User: The target is a HEAT repeat domain-containing protein from Oscillatoriales, possibly just one domain of it.

Target sequence: MCDVQPILKQRAQFDDDKYVRCAAVQELAHGWCKEDSEIFELLCDIAINDPVYRDYDWQISPRQTALADIIELYPDRPQTLELVRDLAQNDRDQNLREFAQKKLAELERK

Starting minibinder: RSYRAYYSPSNGLRIVRLELGGKPFYVLFLAYQDEDTNDAILTLYVHDENGNDIWVAPFNISEEEFRYLRETGDFSEYVEMAEDFLEEALQ

Structure prediction before any mutation:
Amino acid sequence: MCDVQPILKQRAQFDDDKYVRCAAVQELAHGWCKEDSEIFELLCDIAINDPVYRDYDWQISPRQTALADIIELYPDRPQTLELVRDLAQNDRDQNLREFAQKKLAELERK
Amino acid sequence: RSYRAYYSPSNGLRIVRLELGGKPFYVLFLAYQDEDTNDAILTLYVHDENGNDIWVAPFNISEEEFRYLRETGDFSEYVEMAEDFLEEALQ
């Protein structure tokens, strides 16, 4: 059991600092059980709704961080594939679209 | 005094649970390099058990210190700083 979960969830969703949000996302993903649907839903929300859109692929992205964790931890959920497809086709951030396109190709080869 | 720690070497994050005066406090340390200014920054967030911010303190740090924290996860000097702050605040 991780007694810091509420703090991490608050930082991941609501901290003004994108570096803190990314770090909190990573800790939630690595410190929690893969079958915790609350974490999956939170990661999906961040991947879809975090306000950061990048100009360059080296810039930090809470959205990409969350998406990468969703793919790593929940590859078998149908919602994961649906999300990856939507972002690969429709996202306004070119760098996130390209990331998602690469991951989609990998997921569909399985 | 004692604490439990979470360490993430890949993102420069350490989270520590401190027990002072019979109460838990949570300290988040994040060391990162600002992509616009290239400054190395360490931020401390001290929270109560309900997640309310008690203290937030950003510091510019040297690149040597940044590398040390990211490579080792040894935030012990800053844990002591957070403990000192909390002891004074609880008086």
């Amino acid at each position: 059991m991780c007694d810091v979960q509420p703090i991490l969830k608050q930082r991941a969703q609501f901290d003004d600092d994108k570096y803190v949000r990314c770090a909190a996302v990573q800790e939630l993903a690595h410190g929690w059980c893969k079958e915790d649907s609350e974490i999956f839903e939170l990661l999906c929300d961040i991947a879809i709704n975090d306000p950061v859109y990048r100009d360059y692929d080296w810039q930090i992205s809470p959205r990409q961080t969350a998406l990468a964790d969703i793919i790593e931890l929940y590859p078998d959920r149908p919602q994961t594939l649906e999300l990856v497809r939507d972002l690969a086709q429709n996202d306004r951030d070119q760098n996130l679209r390209e990331f998602a396109q690469k991951k989609l190709a990998e997921l569909e080869r399985k | 005094r004692s604490y439990r720690a979470y360490y993430s070497p890949s993102n420069g994050l350490r989270i520590v649970r401190l027990e002072l005066g019979g109460k838990p406090f949570y300290v988040l340390f994040l060391a990162y390099q600002d992509e616009d200014t290239n400054d190395a920054i360490l931020t401390l967030y001290v929270h109560d058990e309900n997640g309310n911010d008690i203290w937030v303190a950003p510091f510019n740090i040297s690149e040597e210190e940044f590398r040390y924290l990211r490579e080792t996860g040894d935030f012990s000097e800053y844990v002591e700083m957070a403990e000192d702050f909390l002891e004074e605040a609880l008086q």

Expert: All structures and outcomes here come from prediction, and none of the binding has been measured.

User: Does Y to K at position 26 leave the binder's affinity intact?

Expert: No, predicted affinity drops. Y26, on the binder's third strand, lies against target D3, V4 and I7. With lysine, the complex cannot be modelled reliably. A flexible, charged chain is probably a poor replacement for a ring beside valine and isoleucine, even with an aspartate nearby. The starting design remains the current lead.

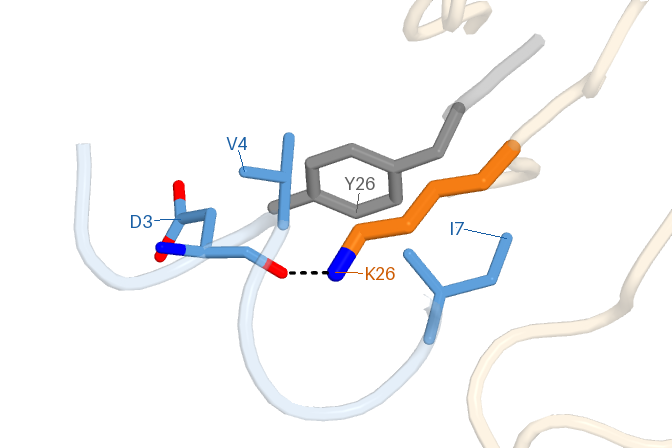
Y to K at position 26 beside target D3, V4 and I7, with the old side chain gray, the new one orange and target residues blue. The close-ups each come from a single predicted structure, whose polar contacts are dashed; the description keeps to bonds found in a majority of the models.

User: True or false: compared with the current lead, I to T at position 15 changes binding very little.

Expert: False; predicted binding deteriorates. Binder I15, on the second strand, rests on V4 and L8 in a target helix. The threonine variant has no dependable placement on the target. Threonine keeps the branching but is smaller and more polar, which likely suits this hydrophobic patch less well. I15 stays.

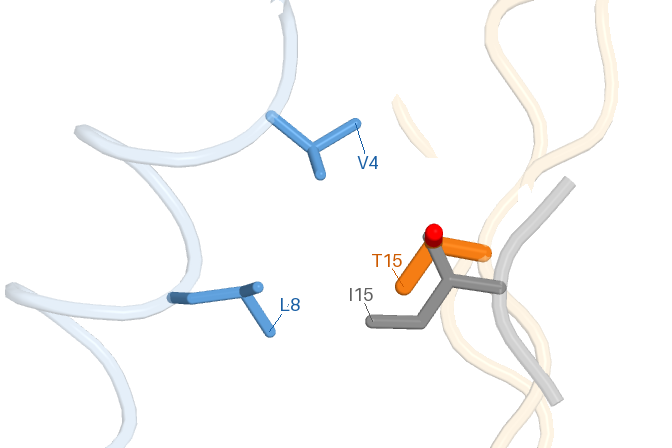
I to T at position 15, with target V4 and L8.

User: I need a binder at least as good as the current lead. Does N to Q at position 11 clear that bar?

Expert: No, it is predicted to fall short. N11 sits in a binder loop against target A23, and with glutamine the binding arrangement becomes uncertain. The amide is preserved, so the extra length may be the difficulty, though there are no reliable new contacts to confirm that. N11 is kept.

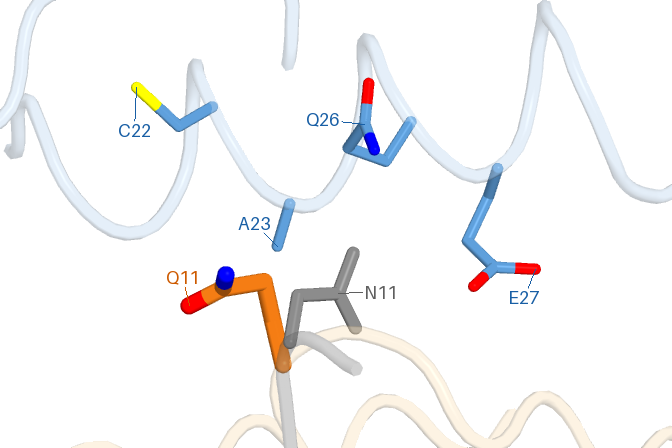
N to Q at position 11, with target C22, A23, Q26 and E27.

User: What's H to F at position 47 likely to do to binding?

Expert: Likely enhance it. On the binder's fourth strand, H47 touches target I7. Phenylalanine keeps that contact and also reaches target R11, while binder L30 picks up target A23. A nonpolar ring plausibly fits better against isoleucine and the hydrocarbon stretch of arginine. This variant becomes the current lead.

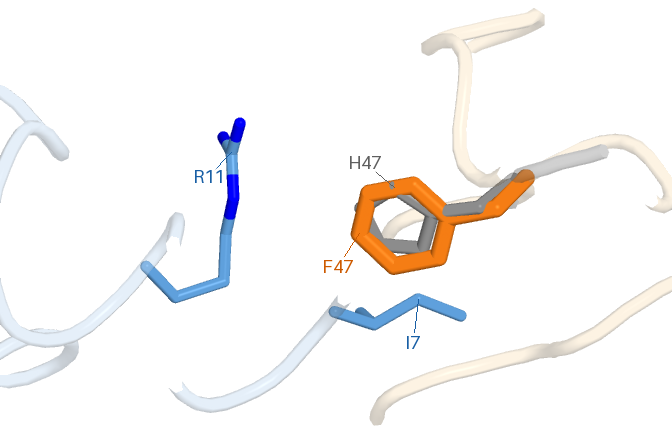
H to F at position 47, with target I7 and R11.

User: True or false: with E to D at position 63, the binder no longer binds as well as the current lead.

Expert: False; it is expected to bind about as well. Position 63 is in the binder's first helix, where neither residue makes lasting contact with the target. Shortening the side chain while keeping its charge has little to disturb, and E63 is retained.

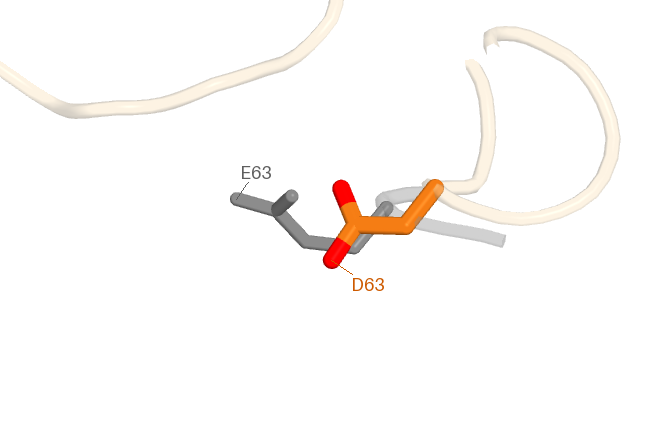
E to D at position 63, with no target residue close enough to be drawn.

User: Does L to I at position 13 weaken binding?

Expert: Yes, predicted binding is much weaker. Both residues, on the binder's second strand, touch target A23 and E27. With isoleucine, however, the binder shifts and its Y45 loses a hydrogen bond to target D15. The local contacts don't explain the loss, but branching nearer the backbone may alter how the strand seats. L13 stays.

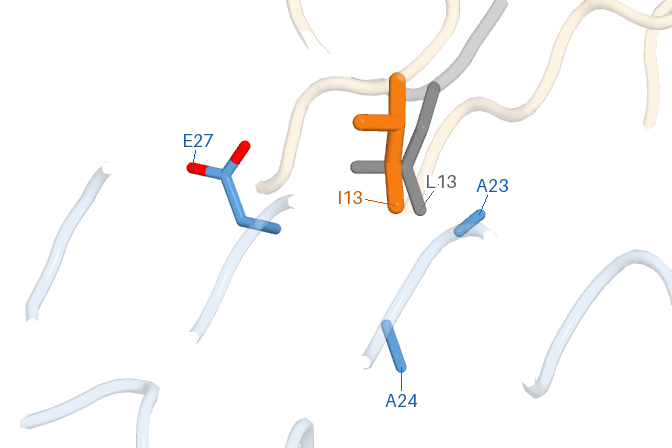
L to I at position 13, with target A23, A24 and E27.

User: Does Y to R at position 45 leave affinity intact?

Expert: Predicted affinity actually increases, by a large margin. Y45, on the binder's fourth strand, contacts target D15 and V20 and hydrogen bonds to D15. Arginine still touches both, adds target D17, and forms salt bridges with D15 and D17. Pairing with this acidic loop appears to outweigh having the like charge of target R11 nearby. Binder I15 also gains target I7, and binder L28 gains target R11 and V20. The current lead now carries F47 and R45.

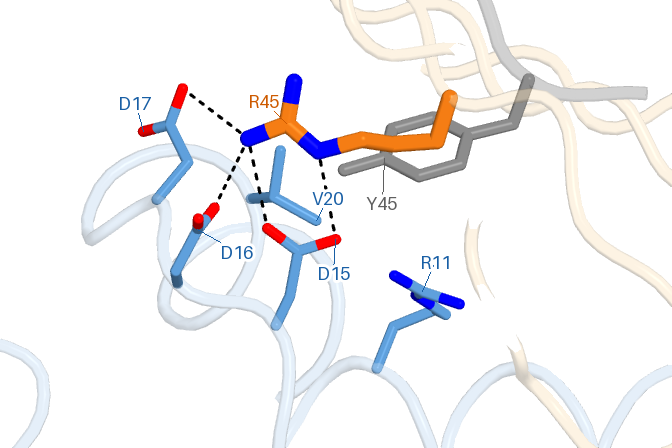
Y to R at position 45, with target R11, D15, D16, D17 and V20.

User: True or false: L to A at position 13 changes binding very little.

Expert: False; modelled binding deteriorates sharply. In the current lead, L13 leans on target E27, whereas alanine touches A23 and the binder moves. Binder R17 gains a salt bridge to target D3 and binder Y26 meets target V4. But binder N11 loses its hydrogen bond to E27, and binder I15 and L28 come away from target I7 and R11. Given the isoleucine result, both the size and shape of leucine seem to matter, so it is kept.

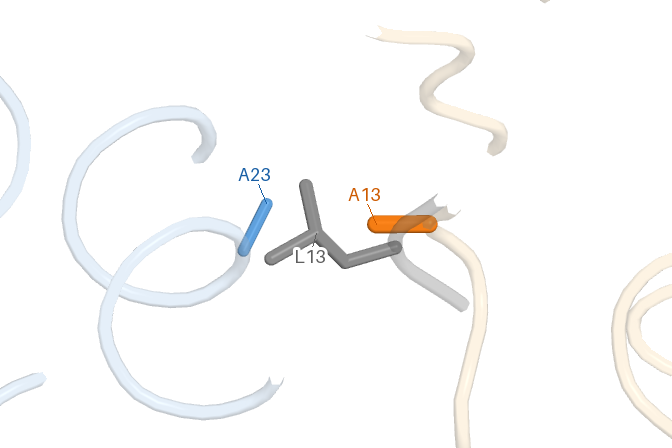
L to A at position 13, with target A23 and the old binder laid onto the new pose.

User: Does I to Q at position 15 at least match the current lead?

Expert: No, it falls far short in the predictions. I15 covers target V4, I7 and L8, while glutamine reaches only V4 and L8. The binder repositions, losing contacts from its N11 to target E27, its L28 to target V20 and its R45 to target D15. As with threonine, a polar group seems ill suited to this greasy helix face. I15 remains.

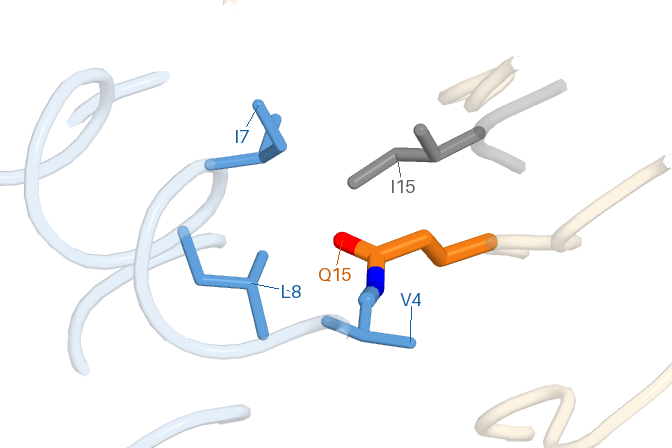
I to Q at position 15, with target V4, I7 and L8.

User: What's N to P at position 11 likely to do to binding?

Expert: Likely diminish it. N11 touches target A23 and hydrogen bonds to E27, and proline holds on to neither. The binder settles differently, with its Y6 and S10 hydrogen bonding to target D3 and E27 respectively, while its I15, L28 and R45 each give up contact. Since glutamine also fares worse, this loop probably prefers a short amide. N11 stays.

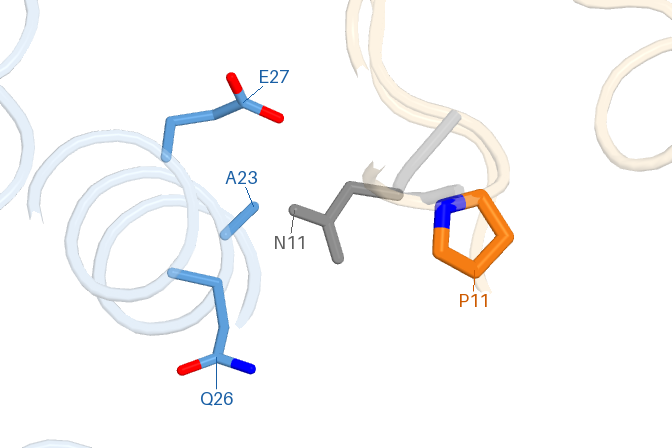
N to P at position 11, with target A23, Q26 and E27.

User: True or false: with F to L at position 47, the binder no longer binds as well as the current lead.

Expert: False; predicted binding is about the same. Leucine keeps target I7 but lets go of R11. Binder Y32 gains a hydrogen bond to target D17, while binder I15, L28 and R45 lose some packing. This suggests that nonpolar character against I7 matters more than a ring or the reach to R11. With no clear gain, F47 is retained.

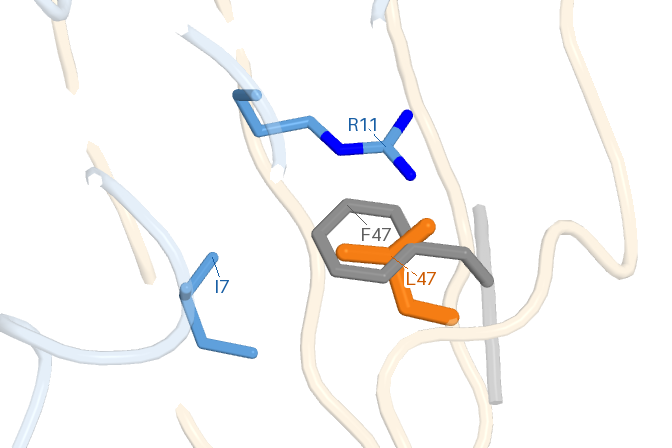
F to L at position 47, with target I7 and R11.

User: Does G to F at position 51 weaken binding?

Expert: Yes, and the predicted loss is large. G51, in a binder loop, makes a backbone hydrogen bond to target R11. Phenylalanine trades that for contact with target P6, I7 and Q10. The binder shifts, and its R45 no longer nestles against target D15 and D17. This bulky, nonpolar ring may fit only by displacing the binder. The substitution is dropped.

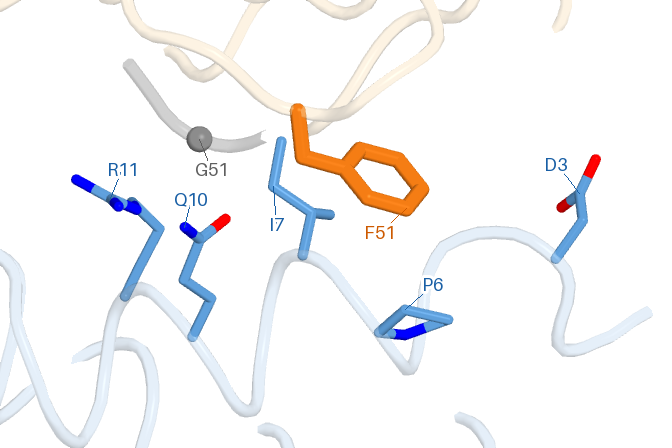
G to F at position 51, with target D3, P6, I7, Q10 and R11.

User: Does R to F at position 45 leave affinity intact?

Expert: No, computed affinity drops steeply. Phenylalanine keeps only target V20, and the salt bridges to D15 and D17 disappear. The binder moves, bringing its Y26 onto target D3 and V4 but costing contacts at its N11, I15 and L28. Removing the repulsion with target R11 apparently cannot make up for leaving the acidic loop without a partner. R45 stays.

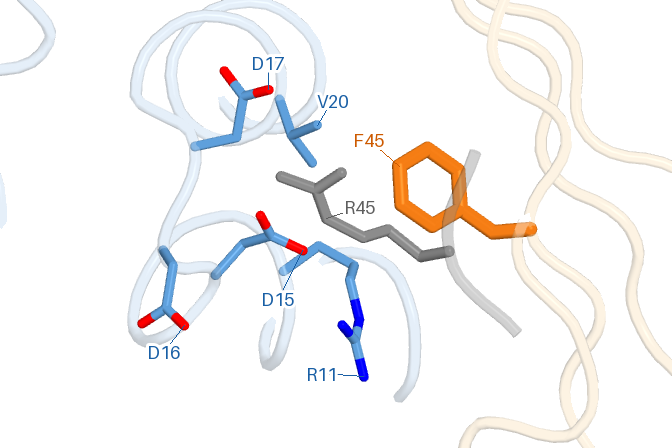
R to F at position 45, with target R11, D15, D16, D17 and V20.

User: True or false: R to K at position 45 changes binding very little.

Expert: True, according to the predictions. Lysine bridges to target D15 and D16 in place of D15 and D17, loses V20 and remains near target R11. Binder N11 adds packing against target E27. Set beside tyrosine and phenylalanine, this points to positive charge as the main requirement, with some freedom in which aspartates it meets. The current lead keeps arginine.

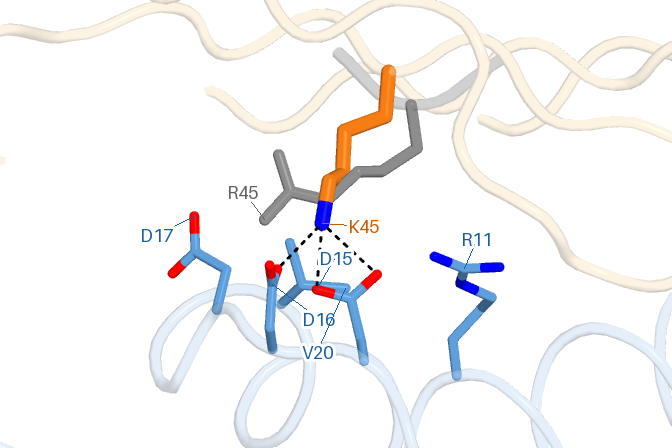
R to K at position 45, with target R11, D15, D16, D17 and V20.

User: I still need to equal the current lead. Does Y to Q at position 32 clear that bar?

Expert: No, it is predicted to miss by a wide margin. Y32, on the binder's third strand, lies against target Y19, and with glutamine no trustworthy complex emerges. An amide can hydrogen bond but lacks the broad aromatic face, which is probably what Y19 needs. Y32 is kept.

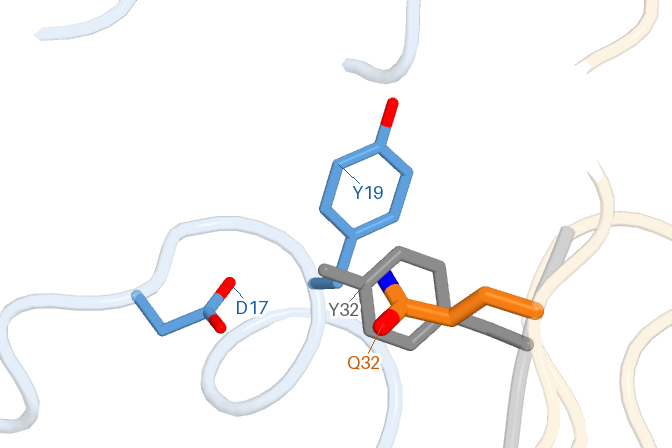
Y to Q at position 32, with target D17 and Y19.

User: What's R to Y at position 4 likely to do to binding?

Expert: Likely nothing much. At this spot on the binder's first strand, neither residue engages the target consistently, which may be why such different chemistry is tolerated. Binder I15 loses its contact with target V4 at no evident cost. R4 remains.

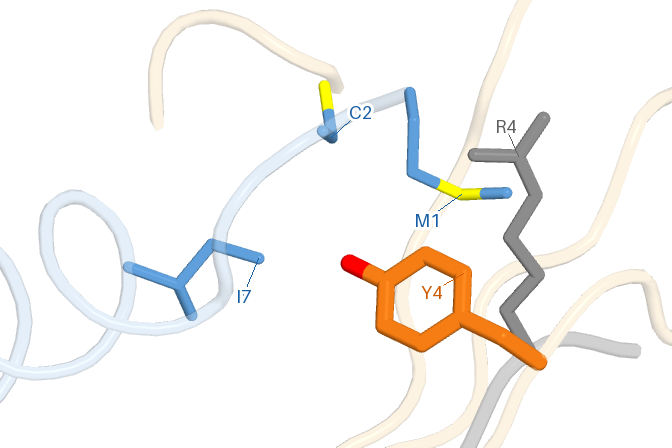
R to Y at position 4, with target M1, C2 and I7.

User: True or false: with G to H at position 51, the binder no longer binds as well as the current lead.

Expert: False; it is predicted to bind better now. Histidine exchanges the backbone hydrogen bond to target R11 for contact with target I7 and Q10. Binder I15 leaves target V4, and binder R45 trades packing on target D15 and D17 for R11 while keeping its salt bridges. Phenylalanine also reaches I7 and Q10, so those contacts alone don't explain the gain. The smaller, more polar ring may simply fit beside Q10 without displacing the binder. This variant becomes the current lead.

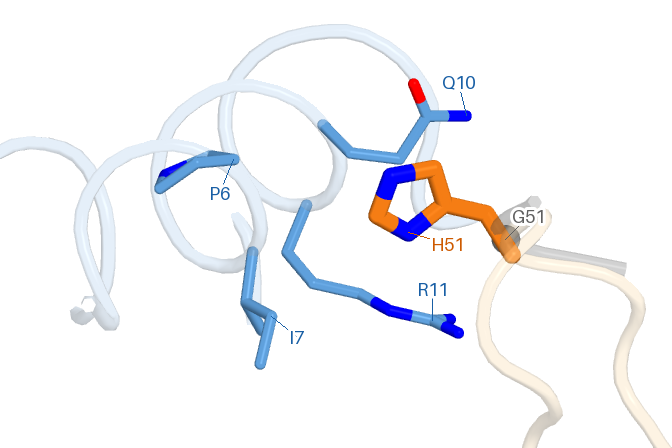
G to H at position 51, with target P6, I7, Q10 and R11.

User: Which design is best overall?

Expert: That last variant, which combines H to F at position 47, Y to R at position 45 and G to H at position 51. It is predicted to bind far better than the starting design, and its interface is modelled with confidence.

Final sequence: RSYRAYYSPSNGLRIVRLELGGKPFYVLFLAYQDEDTNDAILTLRVFDENHNDIWVAPFNISEEEFRYLRETGDFSEYVEMAEDFLEEALQ

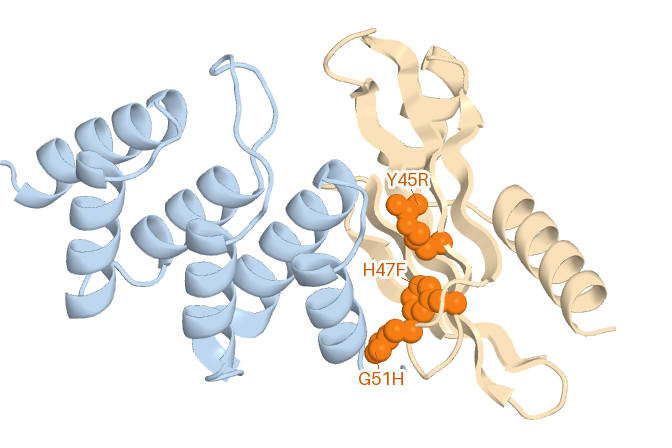
The whole final complex, with the target pale blue, the binder pale orange and side chains that differ from the start as orange spheres.

User: What does this target want from a binder?

Expert: The predictions favor a positive side chain, arginine or lysine, at binder position 45, facing the target's acidic loop from D15 to D17. They favor hydrophobic cover for the target helix bearing I7 and L8: isoleucine at binder position 15, tyrosine at 26, and phenylalanine or leucine at 47. Histidine at 51 extends that cover to target Q10. Tyrosine at 32 suits target Y19, while asparagine at 11 and leucine at 13 appear to help seat the binder near target A23 and E27.

In the final model, binder L28 and L30 also cover target V20, binder Y6 and S8 hydrogen bond to target E27, and binder E35 and D53 form salt bridges with target K18 and R11 respectively. No variant tests those positions.

The predictions argue against small or flexible polar replacements at binder positions 15, 26 and 32, uncharged aromatics at 45, phenylalanine at 51, and even conservative changes at 11 and 13. The substitutions tried at 4 and 63 make little predicted difference.